Nanobody designs against a RidA family protein

A loop tyrosine marked this site on a RidA family protein, with acidic loop residues and a helix nearby. Binding effects were predictions from modelled interfaces, and neither structures nor outcomes were measured.

Target: MYETSLHPYSEIRIAEGGTAYVSGVLPYKEDGSIDRDFETAPQRILDVLGQRLEGQGMSLQDVIKTTVFVTDISWRDAMNEAYLATFTSPMPTRTIVEVRALPQNSPVEIEAIAWKKENS

Starting nanobody: QVQLQESGGGLVQAGGSLRLSCAAAGRTSGIFIMGWFRQAPGKEREFVGTMWLEPGRIYYADSVKGRFIISRDNAKNTVYLQMNSLKPEDTAVYYCAAVDEDPRGSDSYAYWGQGTQVTVSS

In silico complex, binder last:
Amino acid sequence: MYETSLHPYSEIRIAEGGTAYVSGVLPYKEDGSIDRDFETAPQRILDVLGQRLEGQGMSLQDVIKTTVFVTDISWRDAMNEAYLATFTSPMPTRTIVEVRALPQNSPVEIEAIAWKKENS
Amino acid sequence: QVQLQESGGGLVQAGGSLRLSCAAAGRTSGIFIMGWFRQAPGKEREFVGTMWLEPGRIYYADSVKGRFIISRDNAKNTVYLQMNSLKPEDTAVYYCAAVDEDPRGSDSYAYWGQGTQVTVSS
Repeated sequence: MYETSLHPYSEIRIAEGGTAYVSGVLPYKEDGSIDRDFETAPQRILDVLGQRLEGQGMSLQDVIKTTVFVTDISWRDAMNEAYLATFTSPMPTRTIVEVRALPQNSPVEIEAIAWKKENS
Repeated sequence: QVQLQESGGGLVQAGGSLRLSCAAAGRTSGIFIMGWFRQAPGKEREFVGTMWLEPGRIYYADSVKGRFIISRDNAKNTVYLQMNSLKPEDTAVYYCAAVDEDPRGSDSYAYWGQGTQVTVSS
């Protein structure tokens, strides 16, 4: 028997030249549940993004663009604090937008573009 | 679309060991977190540990840290729970579960096994 993908999309795709396109991640806690806490979810979702990149030999330092979806725009300041704790200059570019709903009733979702030169 | 099946439960004396297996079948590409949970009679189900399949990070509940070891066999889509230094308090039905990132209700764990009984006698 052959294995087929669970989802009709990829969690991450690496284009020729080393650009990674990362599907939106959610703020999963260590136990796999969604972190909905205003005080912890902003940092947690960045940590999840980092772990997704780590599986491809990349890190948060390779991130060049993020798009942040929140269900409450008042989270913007908490996201800013998490970004300052996580990234150094040059910061990734960012759009943050309020949406009506996210999967699993998550308060936040982040998709990203990262780049790391491929080994030759 | 994913079926999970636990095995390896049984009766063991305190201080003994058991190894549980969780076999995953079906559309398993794209699962990224596999978890172990347990439920004792009359209590809420509690977290035991998880394996984040990429990059392979493992997390444990404090009550089992140092005694339980999660590992996997990638070739067989199987995750293991090695339970050492078992205590009567570890008596429970043990469940494996898998997170589905695709939109479904509010519960991240979409797939659950039937459970396997572990009984630790004093």

Residues were numbered sequentially, not by an antibody scheme. The starting nanobody surrounded that tyrosine, target Tyr28, with side chains from all three CDRs. Every mutation below was in the binder and was made on the template, the best design so far.

The first design was Trp52Phe + Pro103Tyr. In CDR2, Trp52 lay against target Tyr28, Val48 and Gln51 and hydrogen-bonded to the Glu30 backbone; Pro103 in CDR3 had no steady partner. Binding was expected to stay level, and the template stood. Phe52 touched target Tyr28 and Glu30 but lacked the hydrogen-bonding indole nitrogen, while Tyr103 grazed target Gln104.

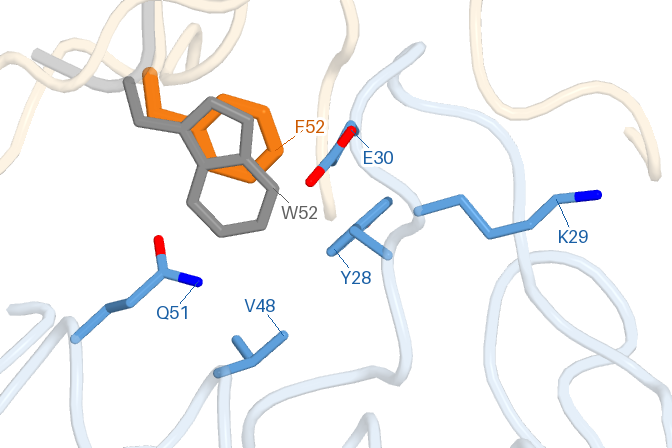
Trp52Phe near target Tyr28, Glu30, Val48 and Gln51, with the old side chain gray, the new one orange and target residues blue. Each close-up shows one of several predicted models, with close polar atoms joined by dashes; the description keeps to bonds found in a majority of the models.

Phe32Leu + Pro103Tyr paired the same CDR3 mutation with a change to the CDR1 phenylalanine resting on target Tyr28. Predicted affinity rose, and this became the template. Leu32 met target Glu11, binder Glu101 no longer sat close to that like charge, and the binder's Asp102 backbone bonded to target Tyr9. The smaller side chain may have let the loops settle, though neither mutation was tested alone.

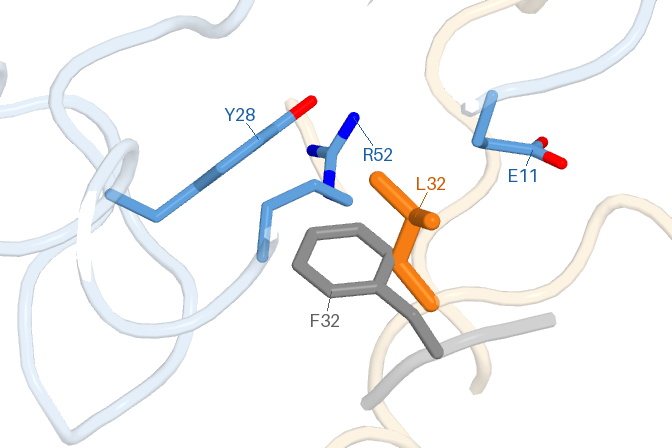
Phe32Leu near target Glu11, Tyr28 and Arg52.

Gly30Ser + Asp100Leu altered a CDR1 glycine skimming target His7 and Glu11 and a CDR3 aspartate whose backbone bonded to target Gln104. With both in place, predicted binding fell. Ser30 met target His7 and Leu100 kept the backbone bond, but the Tyr9 bond disappeared and binder Glu101 again approached target Glu11, suggesting a less favorable CDR3 position.

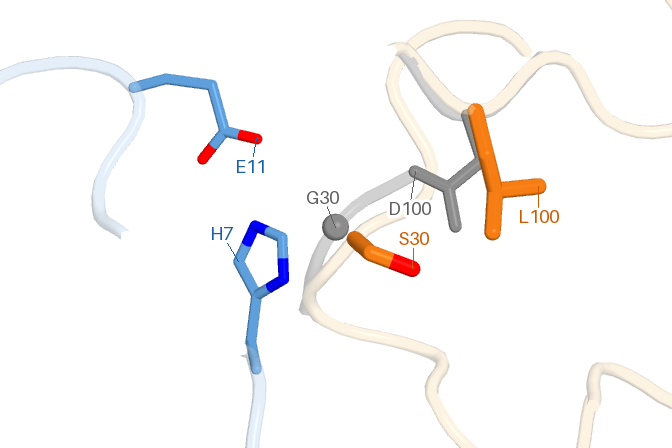
Gly30Ser + Asp100Leu near target His7 and Glu11.

Thr50Met + Tyr59Asp changed CDR2, where Thr50 bonded to the target's Glu30 backbone and touched Asp31, and Tyr59 leaned on Glu30. Binding was expected to decrease sharply. The nanobody shifted, Met50 met target Asp31 and Gly32 without the hydrogen bond, and Asp59 hardly reached Glu30. Losing a hydroxyl and bringing an acid toward an acidic loop probably both hurt.

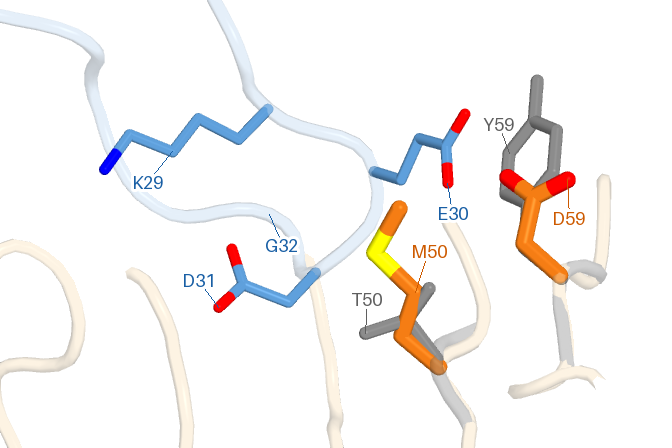
Thr50Met + Tyr59Asp near target Glu30, Asp31 and Gly32, with the old binder laid onto the new pose.

In Leu32Ser + Val99Ala + Glu101His, the leucine had touched target Glu11, the other two had touched Tyr28, and Glu101 had formed a salt bridge with target Arg52. Predicted affinity sank far below the template's. No reliable binding arrangement emerged, perhaps because two nonpolar side chains shrank at once.

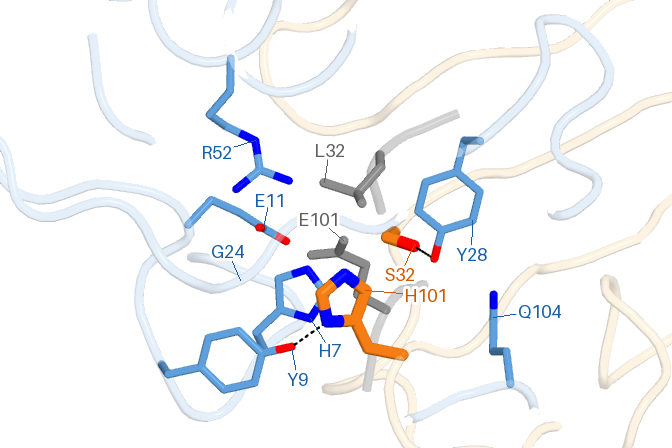
Leu32Ser and Glu101His near target Glu11, Tyr28 and Arg52.

Thr50Asp + Asp102Glu replaced the threonine bonded to the target's Glu30 backbone and lengthened the aspartate lying against target Tyr9. Predicted binding fell steeply, with no dependable pose. A carboxylate facing target Glu30 and Asp31 was a plausible cause.

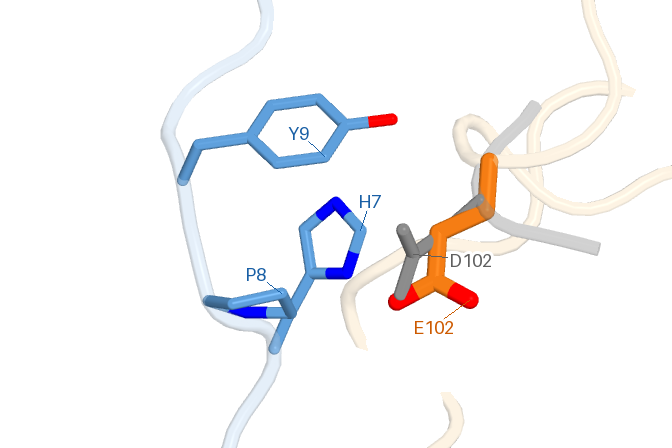
Asp102Glu near target His7, Pro8 and Tyr9, with the variant laid onto the earlier pose.

Pro55Ala + Glu101Pro + Ser108Gly removed a CDR2 proline against target Gln51 and Glu54, the glutamate paired with target Arg52, and a CDR3 serine that touched target Tyr28 and bonded to the Gly32 backbone. Binding was expected to stay level, so the template remained. Ala55 still met Gln51, Pro101 made only glancing contacts, and the Gly108 backbone bonded to target Gln104. The salt bridge appeared dispensable.

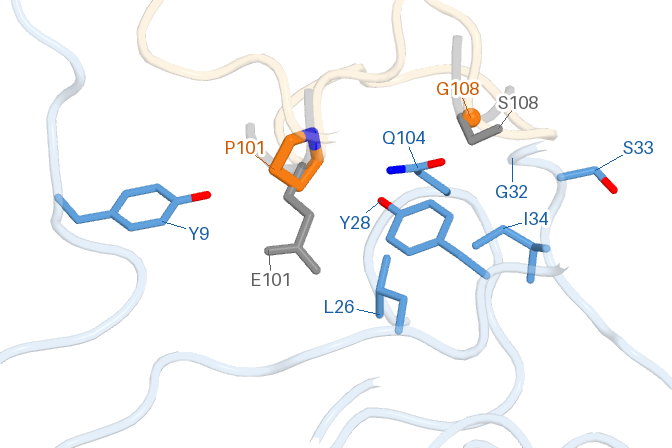
Glu101Pro and Ser108Gly near target Tyr9, Tyr28, Gly32 and Gln104.

Asp100Gly + Ser106Tyr + Tyr109Ile changed three CDR3 residues. The backbones of the first two bonded to target Gln104 and Arg36 respectively, while Tyr109 covered target Asp31 and Gly32 and bonded to the Asp31 backbone. Predicted affinity dropped far below the template's, and the pose was uncertain. Isoleucine could not replace the tyrosine hydroxyl, but any of the three might have contributed.

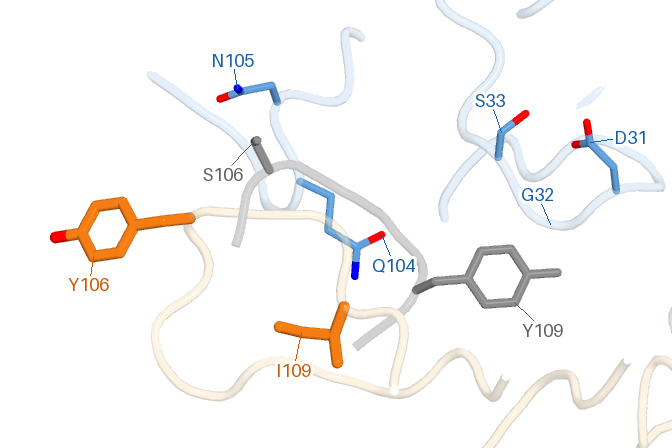
Ser106Tyr and Tyr109Ile near target Asp31, Gly32 and Asn105, with the variant laid onto the earlier pose.

Glu101Gly + Asp102Gly + Ser106Asp changed the CDR3 residues engaging, in order, target Tyr28 and Arg52, Tyr9, and Arg36. Predicted binding rose, and all three were carried forward. The Gly101 backbone bonded to target Gln104, Gly102 made light contacts, and Asp106 kept the backbone bond to Arg36. Binder Leu32 also reached target Tyr28. The glycines may have let the main chain fit more closely, and the aspartate may have suited the nearby arginine.

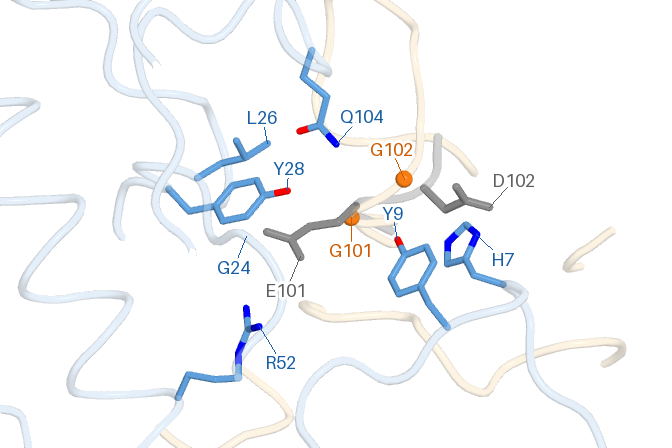
Glu101Gly and Asp102Gly near target Tyr9, Tyr28, Arg52 and Gln104.

Arg27Ser + Gly30Arg + Gly102Ala involved a CDR1 arginine lying along target Thr4 and Leu6 and two glycines that brushed His7 and its neighbors. Binding was expected to decrease. Arg30 met target His7 and Ala102 met Tyr9, but Ser27 scarcely reached Leu6, and binder Asp100 lost its bond to His7. A weaker hold on the target's N-terminal segment was the likely cost.

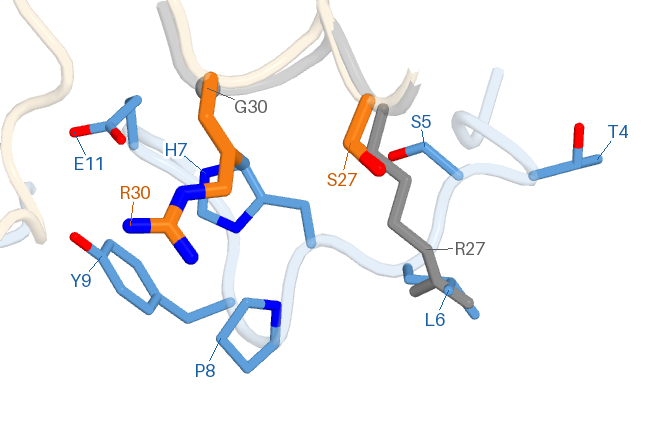
Arg27Ser and Gly30Arg near target Thr4, Leu6 and His7.

Glu54Ile + Arg104Gly replaced two loosely engaged residues, a CDR2 glutamate near target Gln51 and Gly55 and a CDR3 arginine near target Gln104. Predicted affinity rose above the template's, and both were kept. Ile54 lay against target Arg52, Gly104 stayed peripheral, and binder Arg27 gained contacts from target Ser5 to His7. Isoleucine plausibly suited the arginine's hydrocarbon stem, although the two mutations were not separated.

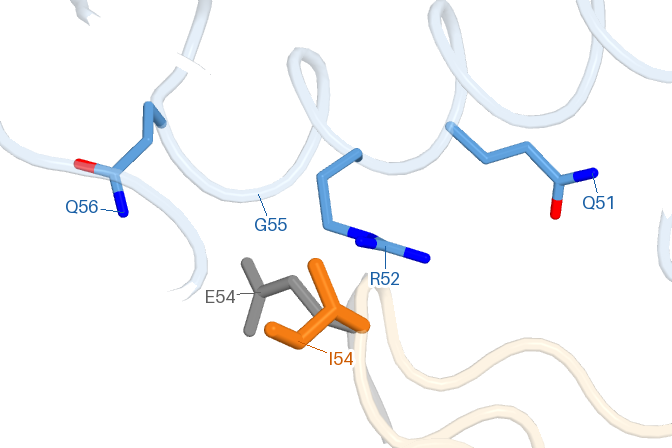
Glu54Ile near target Gln51, Arg52 and Gly55.

Pro55Tyr + Ser108Leu enlarged the proline against target Gln51 and Glu54 and the serine beside target Tyr28 and Gly32. Predicted binding fell sharply, and the model found no convincing pose. Either position might have lacked room.

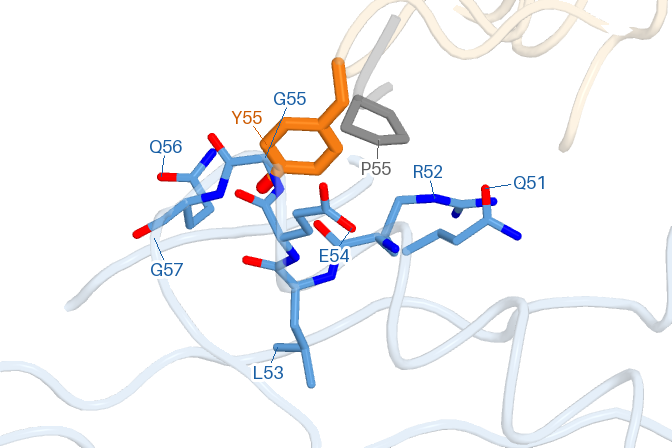
Pro55Tyr near target Gln51, Glu54 and Gly55, with the variant laid onto the earlier pose.

Leu32Ala + Ser108Leu combined that serine mutation with shortening of the leucine between target Glu11 and Tyr28. Binding was expected to decrease greatly, again without a reliable arrangement. Lost packing on one side of Tyr28 and crowding on another could both have mattered.

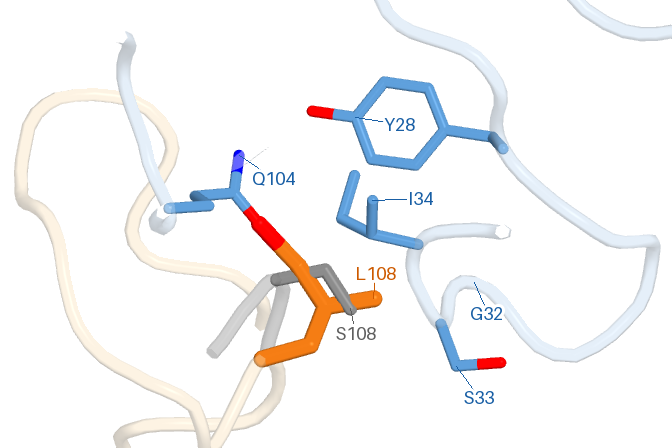
Ser108Leu near target Tyr28, Gly32 and Ile34.

Tyr103Phe + Ser108Ile changed a tyrosine whose backbone bonded to target Gln104 and the serine bonded to the target's Gly32 backbone. Predicted affinity sank far below the template's, leaving the pose unresolved. Since phenylalanine could keep a backbone bond, the branched isoleucine was the stronger suspect.

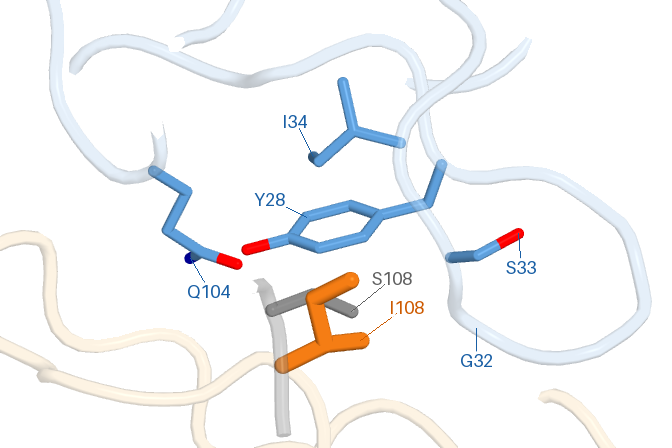
Ser108Ile near target Tyr28, Gly32 and Gln104.

Gly26Gln + Thr50Arg + Tyr59Asn replaced a CDR1 glycine grazing target Ser5 and the CDR2 pair holding target Glu30. Predicted binding fell heavily, with no trustworthy pose. Even a positive charge did not rescue a design lacking Thr50 beside this acidic loop, suggesting that size and hydrogen-bond geometry mattered more.

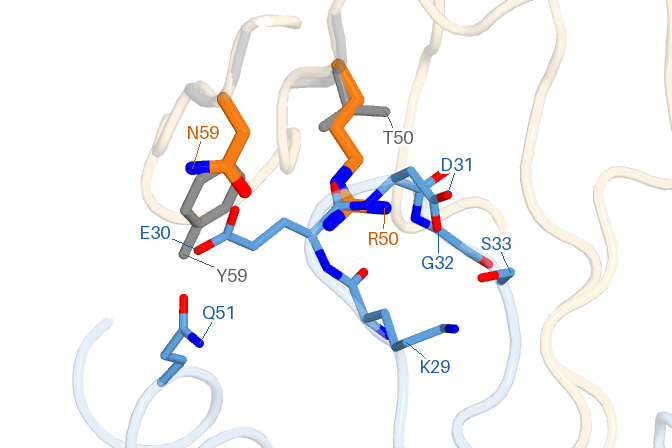
Thr50Arg and Tyr59Asn near target Glu30, Asp31 and Gln51, with the variant laid onto the earlier pose.

Gly101Glu + Tyr109Trp restored glutamate where the binder's backbone now bonded to target Tyr9 and enlarged the tyrosine over target Asp31 and Gly32. Binding was expected to decrease. Glu101 touched target Leu26 and bonded to Tyr28 but sat near Glu11, while Trp109 retained only Gly32. Charge repulsion and the lost Asp31 bond probably outweighed the gains.

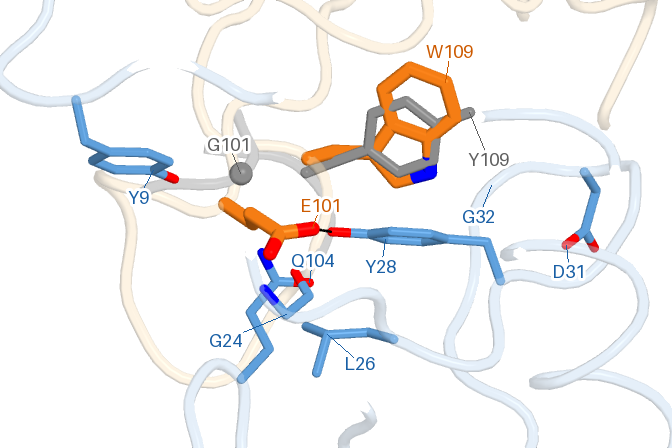
Gly101Glu and Tyr109Trp near target Tyr9, Tyr28, Asp31 and Gly32.

Trp52Phe + Arg57Ile + Ser108Lys changed the tryptophan spanning the target's Tyr28 loop and helix, a CDR2 arginine bonded to target Gln51 and salt-bridged to target Glu54, and the serine beside target Gly32. Predicted affinity sank far below the template's, with no credible pose. Phe52 had appeared in a level design earlier, so the lost salt bridge or the long lysine seemed likelier causes.

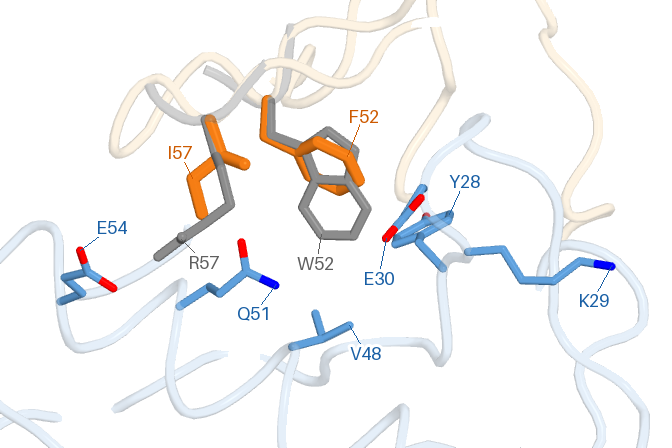
Trp52Phe and Arg57Ile near target Tyr28, Gln51 and Glu54, with the variant laid onto the earlier pose.

The best design carried Phe32Leu + Glu54Ile + Glu101Gly + Asp102Gly + Pro103Tyr + Arg104Gly + Ser106Asp. It was predicted to bind far better than the starting nanobody, with a confidently modelled interface.

Final nanobody: QVQLQESGGGLVQAGGSLRLSCAAAGRTSGILIMGWFRQAPGKEREFVGTMWLIPGRIYYADSVKGRFIISRDNAKNTVYLQMNSLKPEDTAVYYCAAVDGGYGGDDSYAYWGQGTQVTVSS

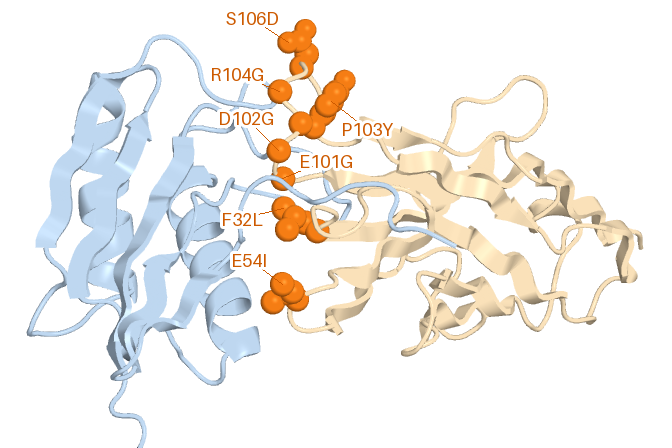
The final complex, with the target pale blue, the binder pale orange and side chains differing from the start as orange spheres.

Overall, the predictions favored surrounding target Tyr28 with nonpolar binder residues: Leu32, Ile33, Val99 and an aromatic at 52. Along the target's Glu30 to Gly32 backbone, they favored hydroxyls from Thr50, Ser108 and Tyr109, with Tyr59 alongside. At the helix they favored binder Ile54 against target Arg52, a compact residue at 55, and Arg57 paired with target Glu54. Binder Arg27 held the target's N-terminal segment, while a glycine-rich CDR3 offered backbone bonds to target Tyr9 and Gln104. Although mutations were always tested in combination, the predictions argued against anything larger than serine at 108, replacing Thr50, shrinking Leu32, adding a side chain at Gly30, or placing acids near target Glu11, Glu30 and Asp31.